# Mutations in a nanobody against a FeoA-like protein

The target is a ferrous iron transporter FeoA-like domain-containing protein from unclassified Elusimicrobiota.

Target sequence: MSLDQLKNGQSAVVFGYDPALAAERRERFEDIGLVVNTPIRRQSQAPLGDPVIFLVRGLRLCLRRKEARHIYVRPCD

Starting nanobody, numbered sequentially along the chain: DVQLQESGGGLVQAGGSLRLSCAASGSIDSLDILGWWRQAPGKEREFVARISNLRLTNLADSVKGRFTISIDSAENTLALQMNRLKPEDTAVYYCFAFTRNSYWGQGTQVTVSS

The predicted pose of the binder on its target:
Amino acid sequence: MSLDQLKNGQSAVVFGYDPALAAERRERFEDIGLVVNTPIRRQSQAPLGDPVIFLVRGLRLCLRRKEARHIYVRPCD
Amino acid sequence: DVQLQESGGGLVQAGGSLRLSCAASGSIDSLDILGWWRQAPGKEREFVARISNLRLTNLADSVKGRFTISIDSAENTLALQMNRLKPEDTAVYYCFAFTRNSYWGQGTQVTVSS
Repeated sequence: MSLDQLKNGQSAVVFGYDPALAAERRERFEDIGLVVNTPIRRQSQAPLGDPVIFLVRGLRLCLRRKEARHIYVRPCD
Repeated sequence: DVQLQESGGGLVQAGGSLRLSCAASGSIDSLDILGWWRQAPGKEREFVARISNLRLTNLADSVKGRFTISIDSAENTLALQMNRLKPEDTAVYYCFAFTRNSYWGQGTQVTVSS
């Protein structure tokens, strides 16, 4: 599944990215901690449903749904 | 390695429908992500639709309500049902799969005439 499809309270592990993703965008995801095998939990979202708030490595990470859909995850629970 | 082969492309009038199919060389149920991208002349390849092994779907905003993505496990195929086609849907449509690497089909041409 893609990260934007994770439900609030659900956990997953990153396993990949969209094909043809530009190297700079992939590096940006990696710089903020979204590397392969990283645990991630969806916590909440902004009042209008976007951006979405994730917990990654103990930190809150805000991603818009259009950004999160580039990240492939496997649910843990 | 995964080999993908598209079929079902062709010429259709605006408002018409087409159904694309993609056959996979291995069990389609072993793939994590399956989908369709398209590329119009002079444009970058763009996302159309995606389905996961959990059968969760994602569609581009430009095709929501008109296109449906599905897996037929018995036929071992990925399908894209395209309804209410518009000239701007004209492109080469690529099947793709992802598990550890990305795999692409060779593409099938869809042409929508006005």

Every structure and binding outcome here comes from computation, and none from experiment.

1. The first mutant puts tryptophan in place of the binder's Leu56, which lies against the target's Met1 and Gln5, and glycine in place of Phe98, which covers the target's Phe15, Gly16 and Tyr72. The pair is predicted to leave the nanobody binding far less tightly, so the starting design remains the running best. No reliable pose emerges. Losing the phenyl ring is a plausible cause, but the bulky tryptophan could also contribute.

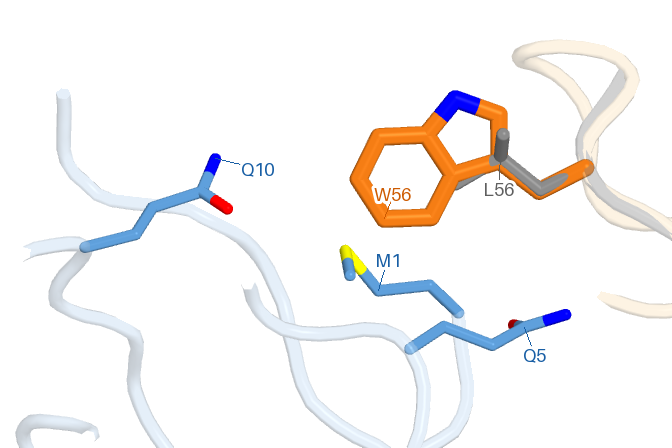
Tryptophan in place of Leu56, laid onto the earlier pose, with the old side chain gray, the new one orange, and target Met1, Gln5 and Gln10 blue. Only one of the repeated predictions is pictured each time, with dashes for its possible hydrogen bonds; the discussion ignores those that don't recur across predictions.

2. Next comes alanine in place of Phe96, a CDR3 residue resting on the target's Pro19. The calculation suggests much poorer binding, and the mutant is dropped. Its placement is uncertain, but aromatic rings stack well on proline, and a methyl group probably cannot cover the same surface.

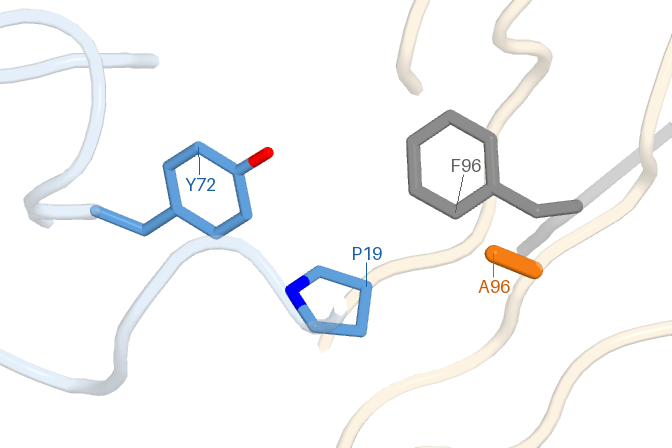
Alanine in place of Phe96, beside target Pro19 and Tyr72.

3. Tryptophan goes in place of Asp32 in CDR1, which touches the target's Phe15 and forms a salt bridge with its Arg74. This is expected to make a far looser binder than the running best, so aspartate stays. The model cannot settle on a complex. Presumably a large neutral ring does not make up for the lost charge pair.

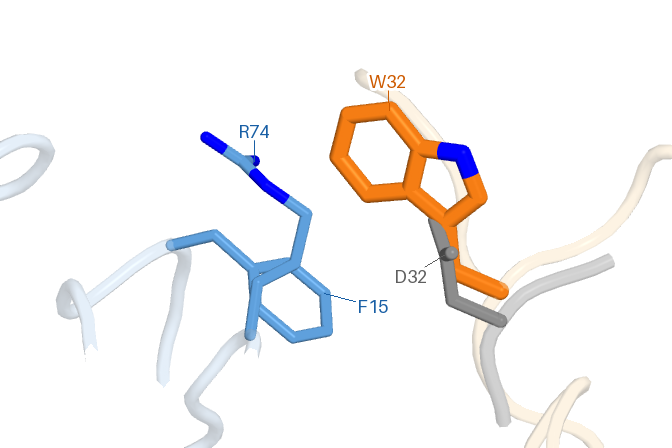
Tryptophan in place of Asp32, beside target Phe15 and Arg74.

4. This mutant has phenylalanine in place of Ser102, a CDR3 residue that only grazes the target's Pro19. Predicted binding deteriorates sharply, and serine is kept. There is no dependable pose to inspect, and so slight an original contact does not explain the loss.

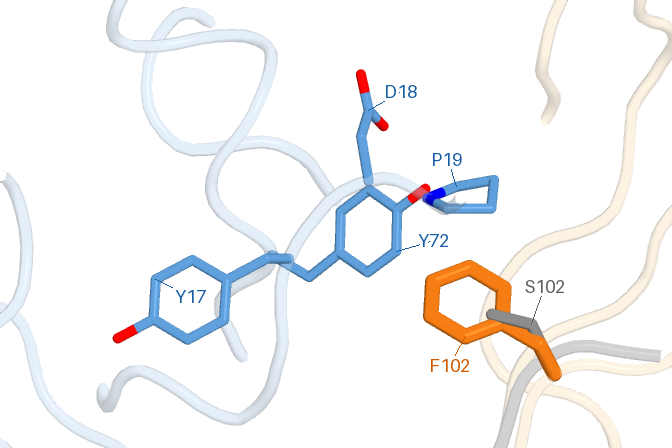
Phenylalanine in place of Ser102, overlaid on the earlier pose near target Tyr17, Asp18, Pro19 and Tyr72.

5. Back in CDR1, tyrosine goes in place of Asp32, the neighbor of the target's Phe15 and Arg74. The prediction is that this leaves the nanobody binding less tightly, though the drop is milder than with tryptophan, and the mutation is discarded. The tyrosine's contacts are unresolved. Its hydroxyl can form hydrogen bonds, but is probably a poor substitute for a carboxylate facing arginine.

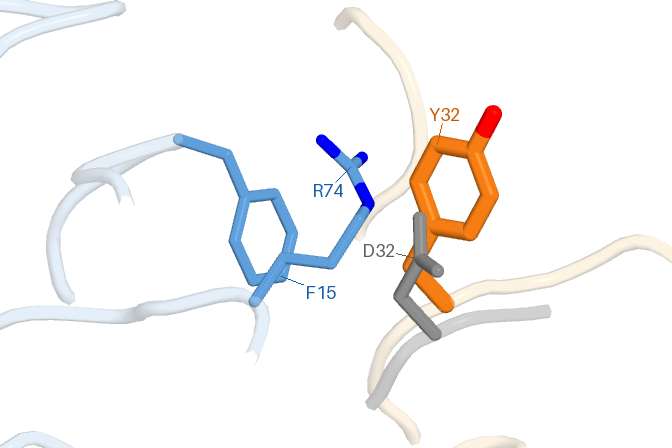
Tyrosine in place of Asp32, beside target Phe15 and Arg74.

6. Two mutations come together: tyrosine in place of Thr57, whose backbone hydrogen-bonds to the target's Gln5, and methionine in place of Ser102, at the edge of the target's Pro19. Modelling suggests much poorer binding, and neither is kept. No convincing complex results. A backbone bond need not depend on the side chain, so the old contacts offer little explanation, and the effects of the two mutations cannot be separated.

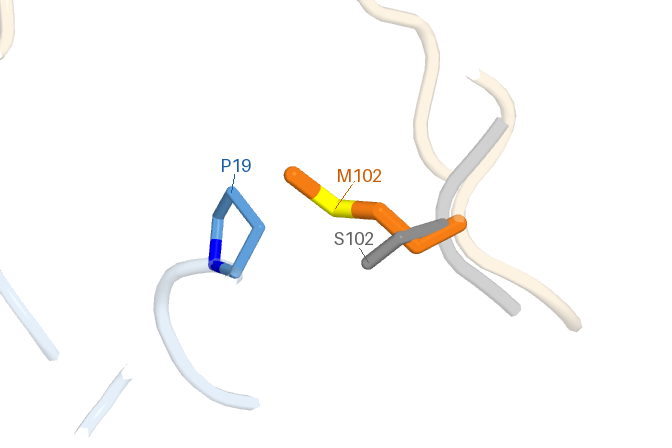
Methionine in place of Ser102, overlaid on the earlier pose near target Pro19.

7. Aspartate goes in place of Phe98, the CDR3 ring lying across the target's Phe15, Gly16 and Tyr72. The expected result is a far looser binder than the running best, which keeps its phenylalanine. The pose is uncertain, but the likely cost is twofold: nonpolar packing disappears, and a carboxylate would have to shed water against a largely aromatic patch.

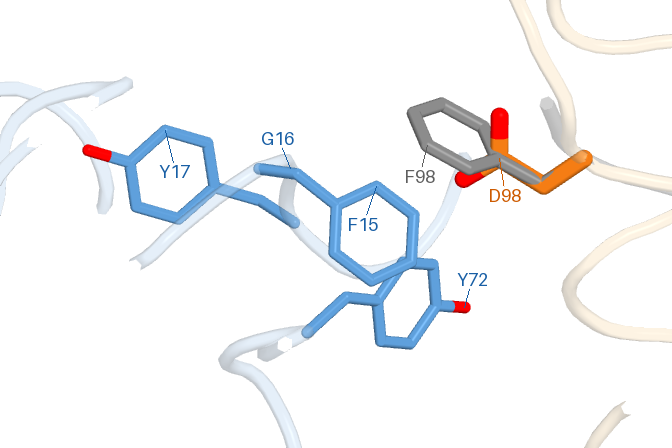
Aspartate in place of Phe98, overlaid on the earlier pose near target Phe15, Gly16, Tyr17 and Tyr72.

8. Here serine in place of Thr57, the backbone partner of the target's Gln5, accompanies leucine in place of Phe98, over the target's Phe15, Gly16 and Tyr72. Computed binding deteriorates greatly, and both are set aside. The model offers no trustworthy contacts. Leucine is hydrophobic but may lack the broad, flat face this patch seems to suit, although the serine could share the blame.

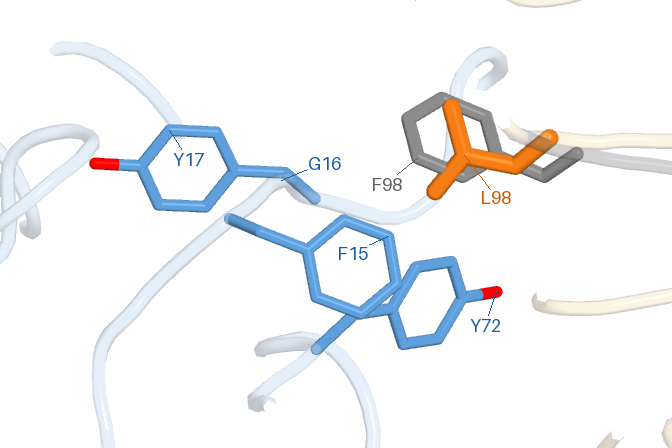
Leucine in place of Phe98, beside target Phe15, Gly16, Tyr17 and Tyr72.

9. Valine goes in place of Thr57, by the target's Gln5, and isoleucine in place of Phe96, on the target's Pro19. Together they are predicted to leave the nanobody binding far less tightly, and the running best stands. The mutant has no well-defined pose. Losing the ring over proline would fit the alanine result, but removing the threonine hydroxyl may matter too.

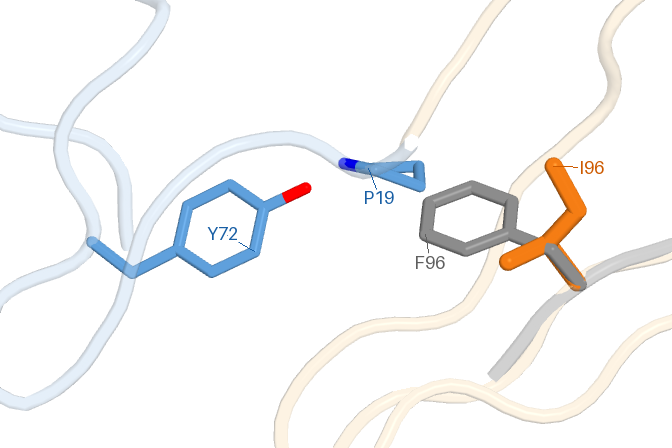
Isoleucine in place of Phe96, overlaid on the earlier pose near target Pro19 and Tyr72.

10. This mutant combines serine in place of Leu56, which contacts the target's Met1 and Gln5, with leucine in place of Phe98, on the target's aromatic patch. The calculation suggests much poorer binding, so neither goes forward. The binder cannot be placed reliably. Both mutations shrink a packing side chain, and either could account for the loss.

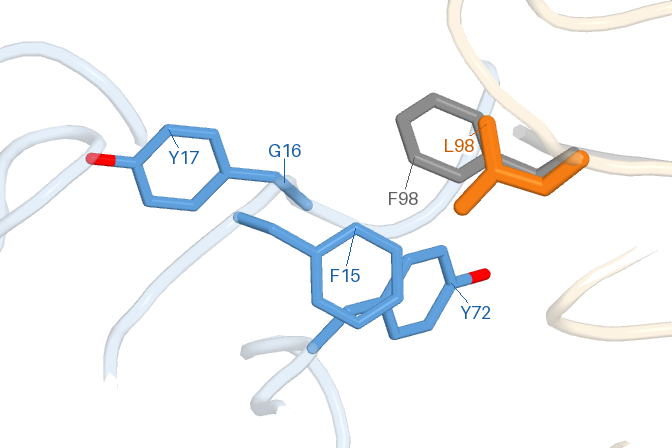
Leucine in place of Phe98, overlaid on the earlier pose near target Phe15, Gly16, Tyr17 and Tyr72.

11. Lysine goes in place of Arg50 in CDR2. On the target, that arginine forms a salt bridge with Asp18, hydrogen-bonds to the backbone of Arg69 and leans on Tyr72. The mutation is expected to make a tighter binder, and this mutant becomes the running best. Lys50 keeps the salt bridge and backbone bond, gives up Tyr72 and gains a hydrogen bond to the target's Ser2. Its compact ammonium group may fit among these polar partners better than the broad guanidinium.

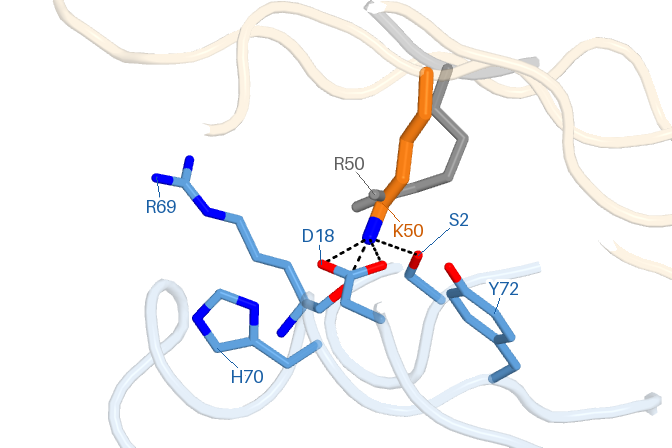
Lysine in place of Arg50, among target Ser2, Asp18, Arg69, His70 and Tyr72.

12. With Lys50 carried forward, proline goes in place of Ser52, a CDR2 residue just brushing the target's Met1. Predicted binding deteriorates severely, and serine stays. No credible pose is found. The faint contact explains little, but proline removes a backbone NH and restricts the chain, which could distort the loop.

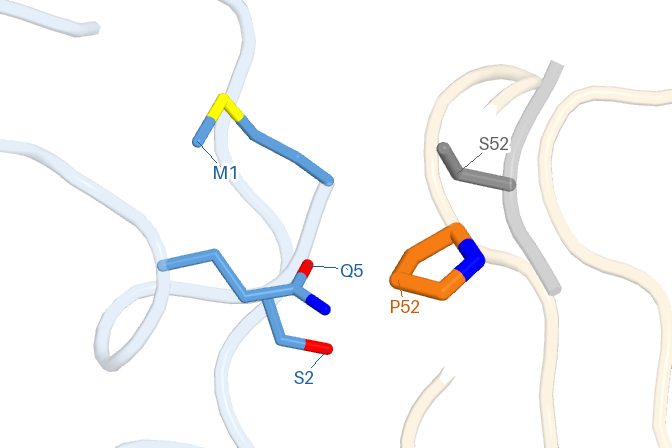
Proline in place of Ser52, overlaid on the earlier pose near target Met1, Ser2 and Gln5.

13. Further along CDR2, histidine goes in place of Asn58, which hydrogen-bonds to the target's Ser2 and Asp4. By prediction, this leaves the nanobody binding more tightly, and His58 joins Lys50 in the running best. The histidine keeps a bond to Asp4, exchanges Ser2 for the target's Gln5, and packs against both Gln5 and the target's Arg69. The imidazole probably helps by combining hydrogen bonding with a flat packing surface.

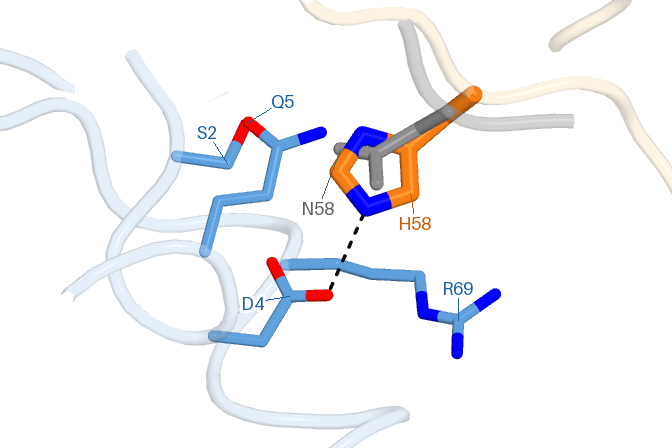
Histidine in place of Asn58, among target Ser2, Asp4, Gln5 and Arg69.

14. Isoleucine goes in place of Leu54 in CDR2, which touches the target's Pro75 in the starting model but now lies against its Met1. Modelling suggests much poorer binding, and the mutant is dropped. Its contacts cannot be read with confidence. Branching nearer the backbone might disturb the loop, but the old contact does not explain so large an effect from an isomer.

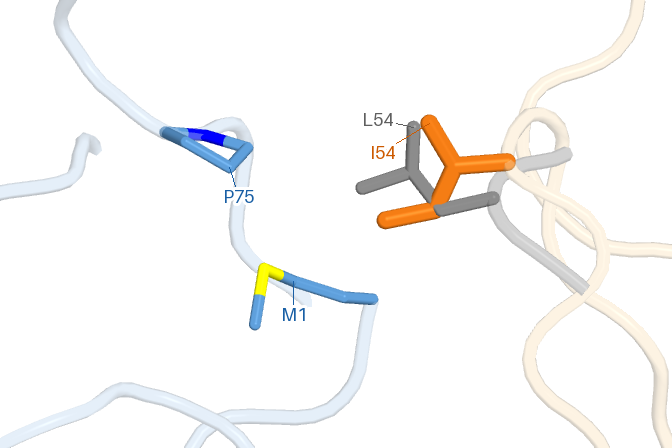
Isoleucine in place of Leu54, beside target Met1 and Pro75.

15. Tryptophan in place of Asp32 returns, now alongside Lys50 and His58, where the aspartate still meets the target's Phe15 and Arg74. The mutant is predicted to be a far looser binder than the running best and is discarded. Again no clear pose emerges, and the changes in CDR2 apparently do not compensate for losing the salt bridge.

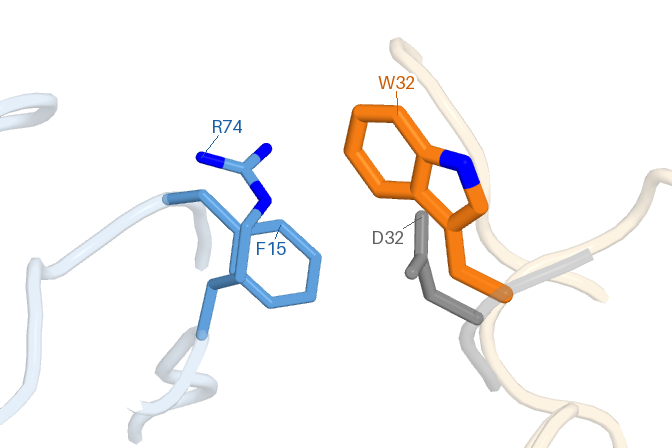
Tryptophan in place of Asp32, beside target Phe15 and Arg74.

16. This mutant carries phenylalanine in place of Leu54, against the target's Met1. Computed binding deteriorates steeply, leaving the running best unchanged. The complex is too uncertain to show whether the ring crowds anything. Taken with isoleucine, the result suggests that hydrophobicity alone does not satisfy this position.

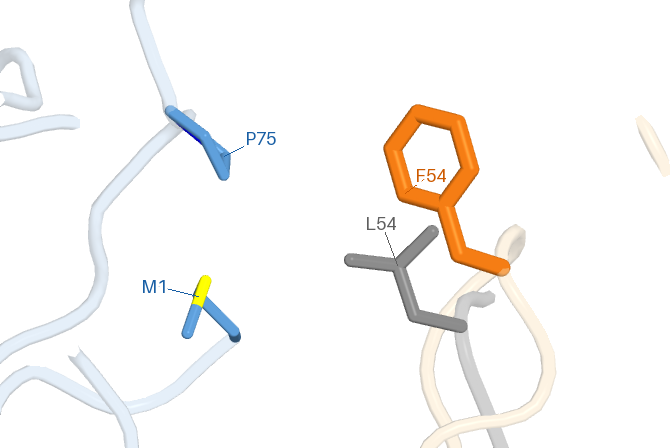
Phenylalanine in place of Leu54, beside target Met1 and Pro75.

17. Proline goes in place of Phe96, the ring on the target's Pro19. This is expected to leave the nanobody binding far less tightly, so phenylalanine stays. The model gives no firm arrangement. As with alanine and isoleucine, the missing aromatic surface is a plausible cause, and proline may also disrupt the strand leading into CDR3.

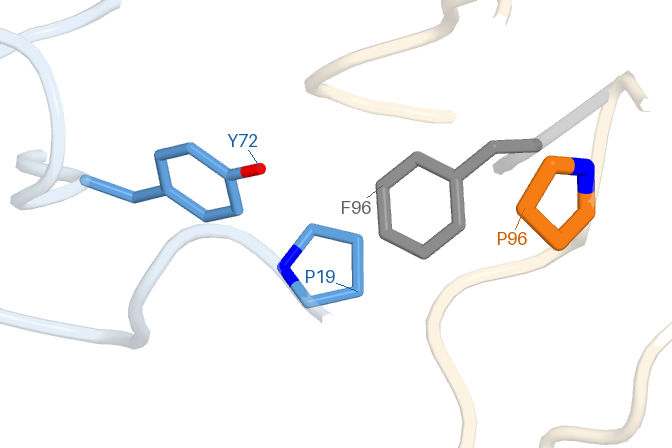
Proline in place of Phe96, overlaid on the earlier pose near target Pro19 and Tyr72.

18. Glutamate goes in place of Asp32, the partner of the target's Phe15 and Arg74, and glutamine in place of Leu54, on the target's Met1. The calculation suggests better binding, and both enter the running best. Glu32 retains the salt bridge and the Phe15 contact while also packing against Arg74, and Gln54 hydrogen-bonds to the backbone of Met1. Elsewhere, the binder's Ile33 regains its starting contact with Phe15, and the binder's Lys64 no longer sits near the like charge of the target's Arg69. The longer acid, the new hydrogen bond or these shifts may explain the gain, but neither mutation can be credited alone.

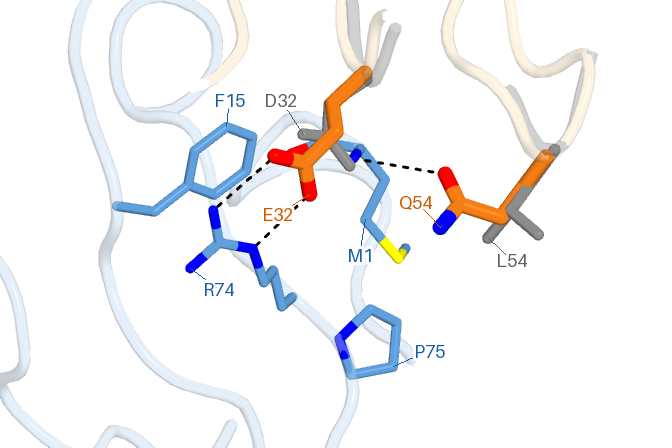
Glutamate in place of Asp32 and glutamine in place of Leu54, with target Met1, Phe15, Arg74 and Pro75.

19. Arginine goes in place of Ser52, which now sits against the target's Met1. The modelled outcome is a far looser binder than the running best, so serine is retained. No reliable pose results. A long, charged side chain probably finds too little room where serine meets the target's amino terminus.

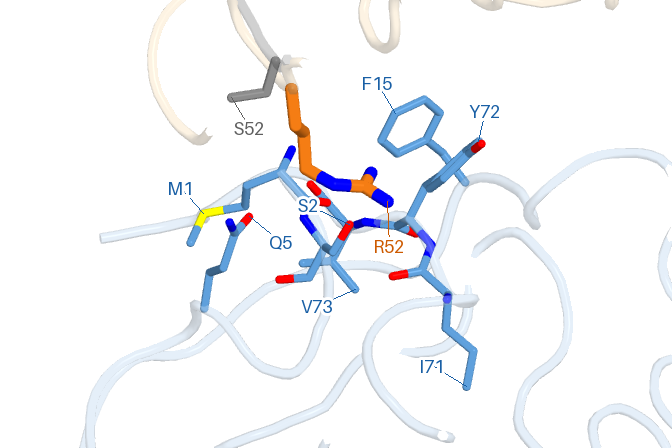
Arginine in place of Ser52, overlaid on the earlier pose near target residues including Met1, Ser2, Phe15 and Tyr72.

The best design overall carries Glu32, Lys50, Gln54 and His58. It is predicted to bind far better than the starting nanobody, with moderate confidence in the modelled interface.

Final sequence: DVQLQESGGGLVQAGGSLRLSCAASGSIDSLEILGWWRQAPGKEREFVAKISNQRLTHLADSVKGRFTISIDSAENTLALQMNRLKPEDTAVYYCFAFTRNSYWGQGTQVTVSS

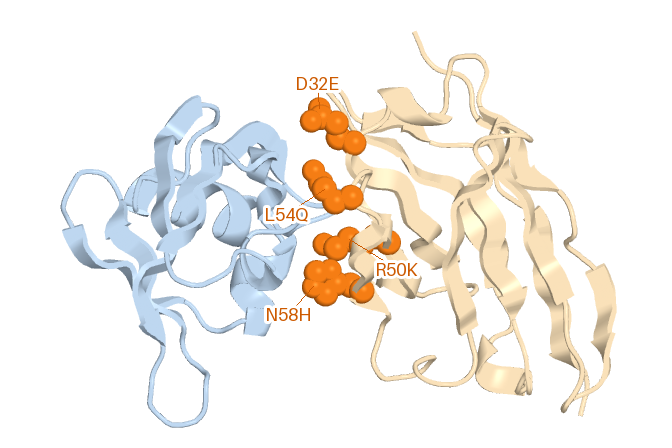
The whole final complex, with the target pale blue, the binder pale orange and the side chains that differ from the start as orange spheres.

Against this target, the predictions favor aromatic packing supported by well-placed charges. The binder's Phe98 covers the target's Phe15, Gly16 and Tyr72, with Ile33 alongside, while Phe96 and the framework residues Trp37 and Trp104 gather on the target's Pro19. The roles of Ile33 and the tryptophans rest on modelled contacts alone. Binder position 32 does best with an acid facing the target's Arg74, and position 50 with lysine rather than arginine facing its Asp18.

Along the target's amino terminus, the predictions favor hydrogen bonding with close packing: histidine at binder position 58 for the target's Asp4 and Gln5, a small serine at 52, and glutamine at 54, at least in company with Glu32. Leu56 and Thr57 complete this edge, though both are only ever mutated alongside another residue. The changes to avoid, by these predictions, are removing the ring at 96 or 98, replacing the acid at 32 with an aromatic, proline or arginine at 52, isoleucine or phenylalanine at 54, and a bulky hydrophobic residue at 102.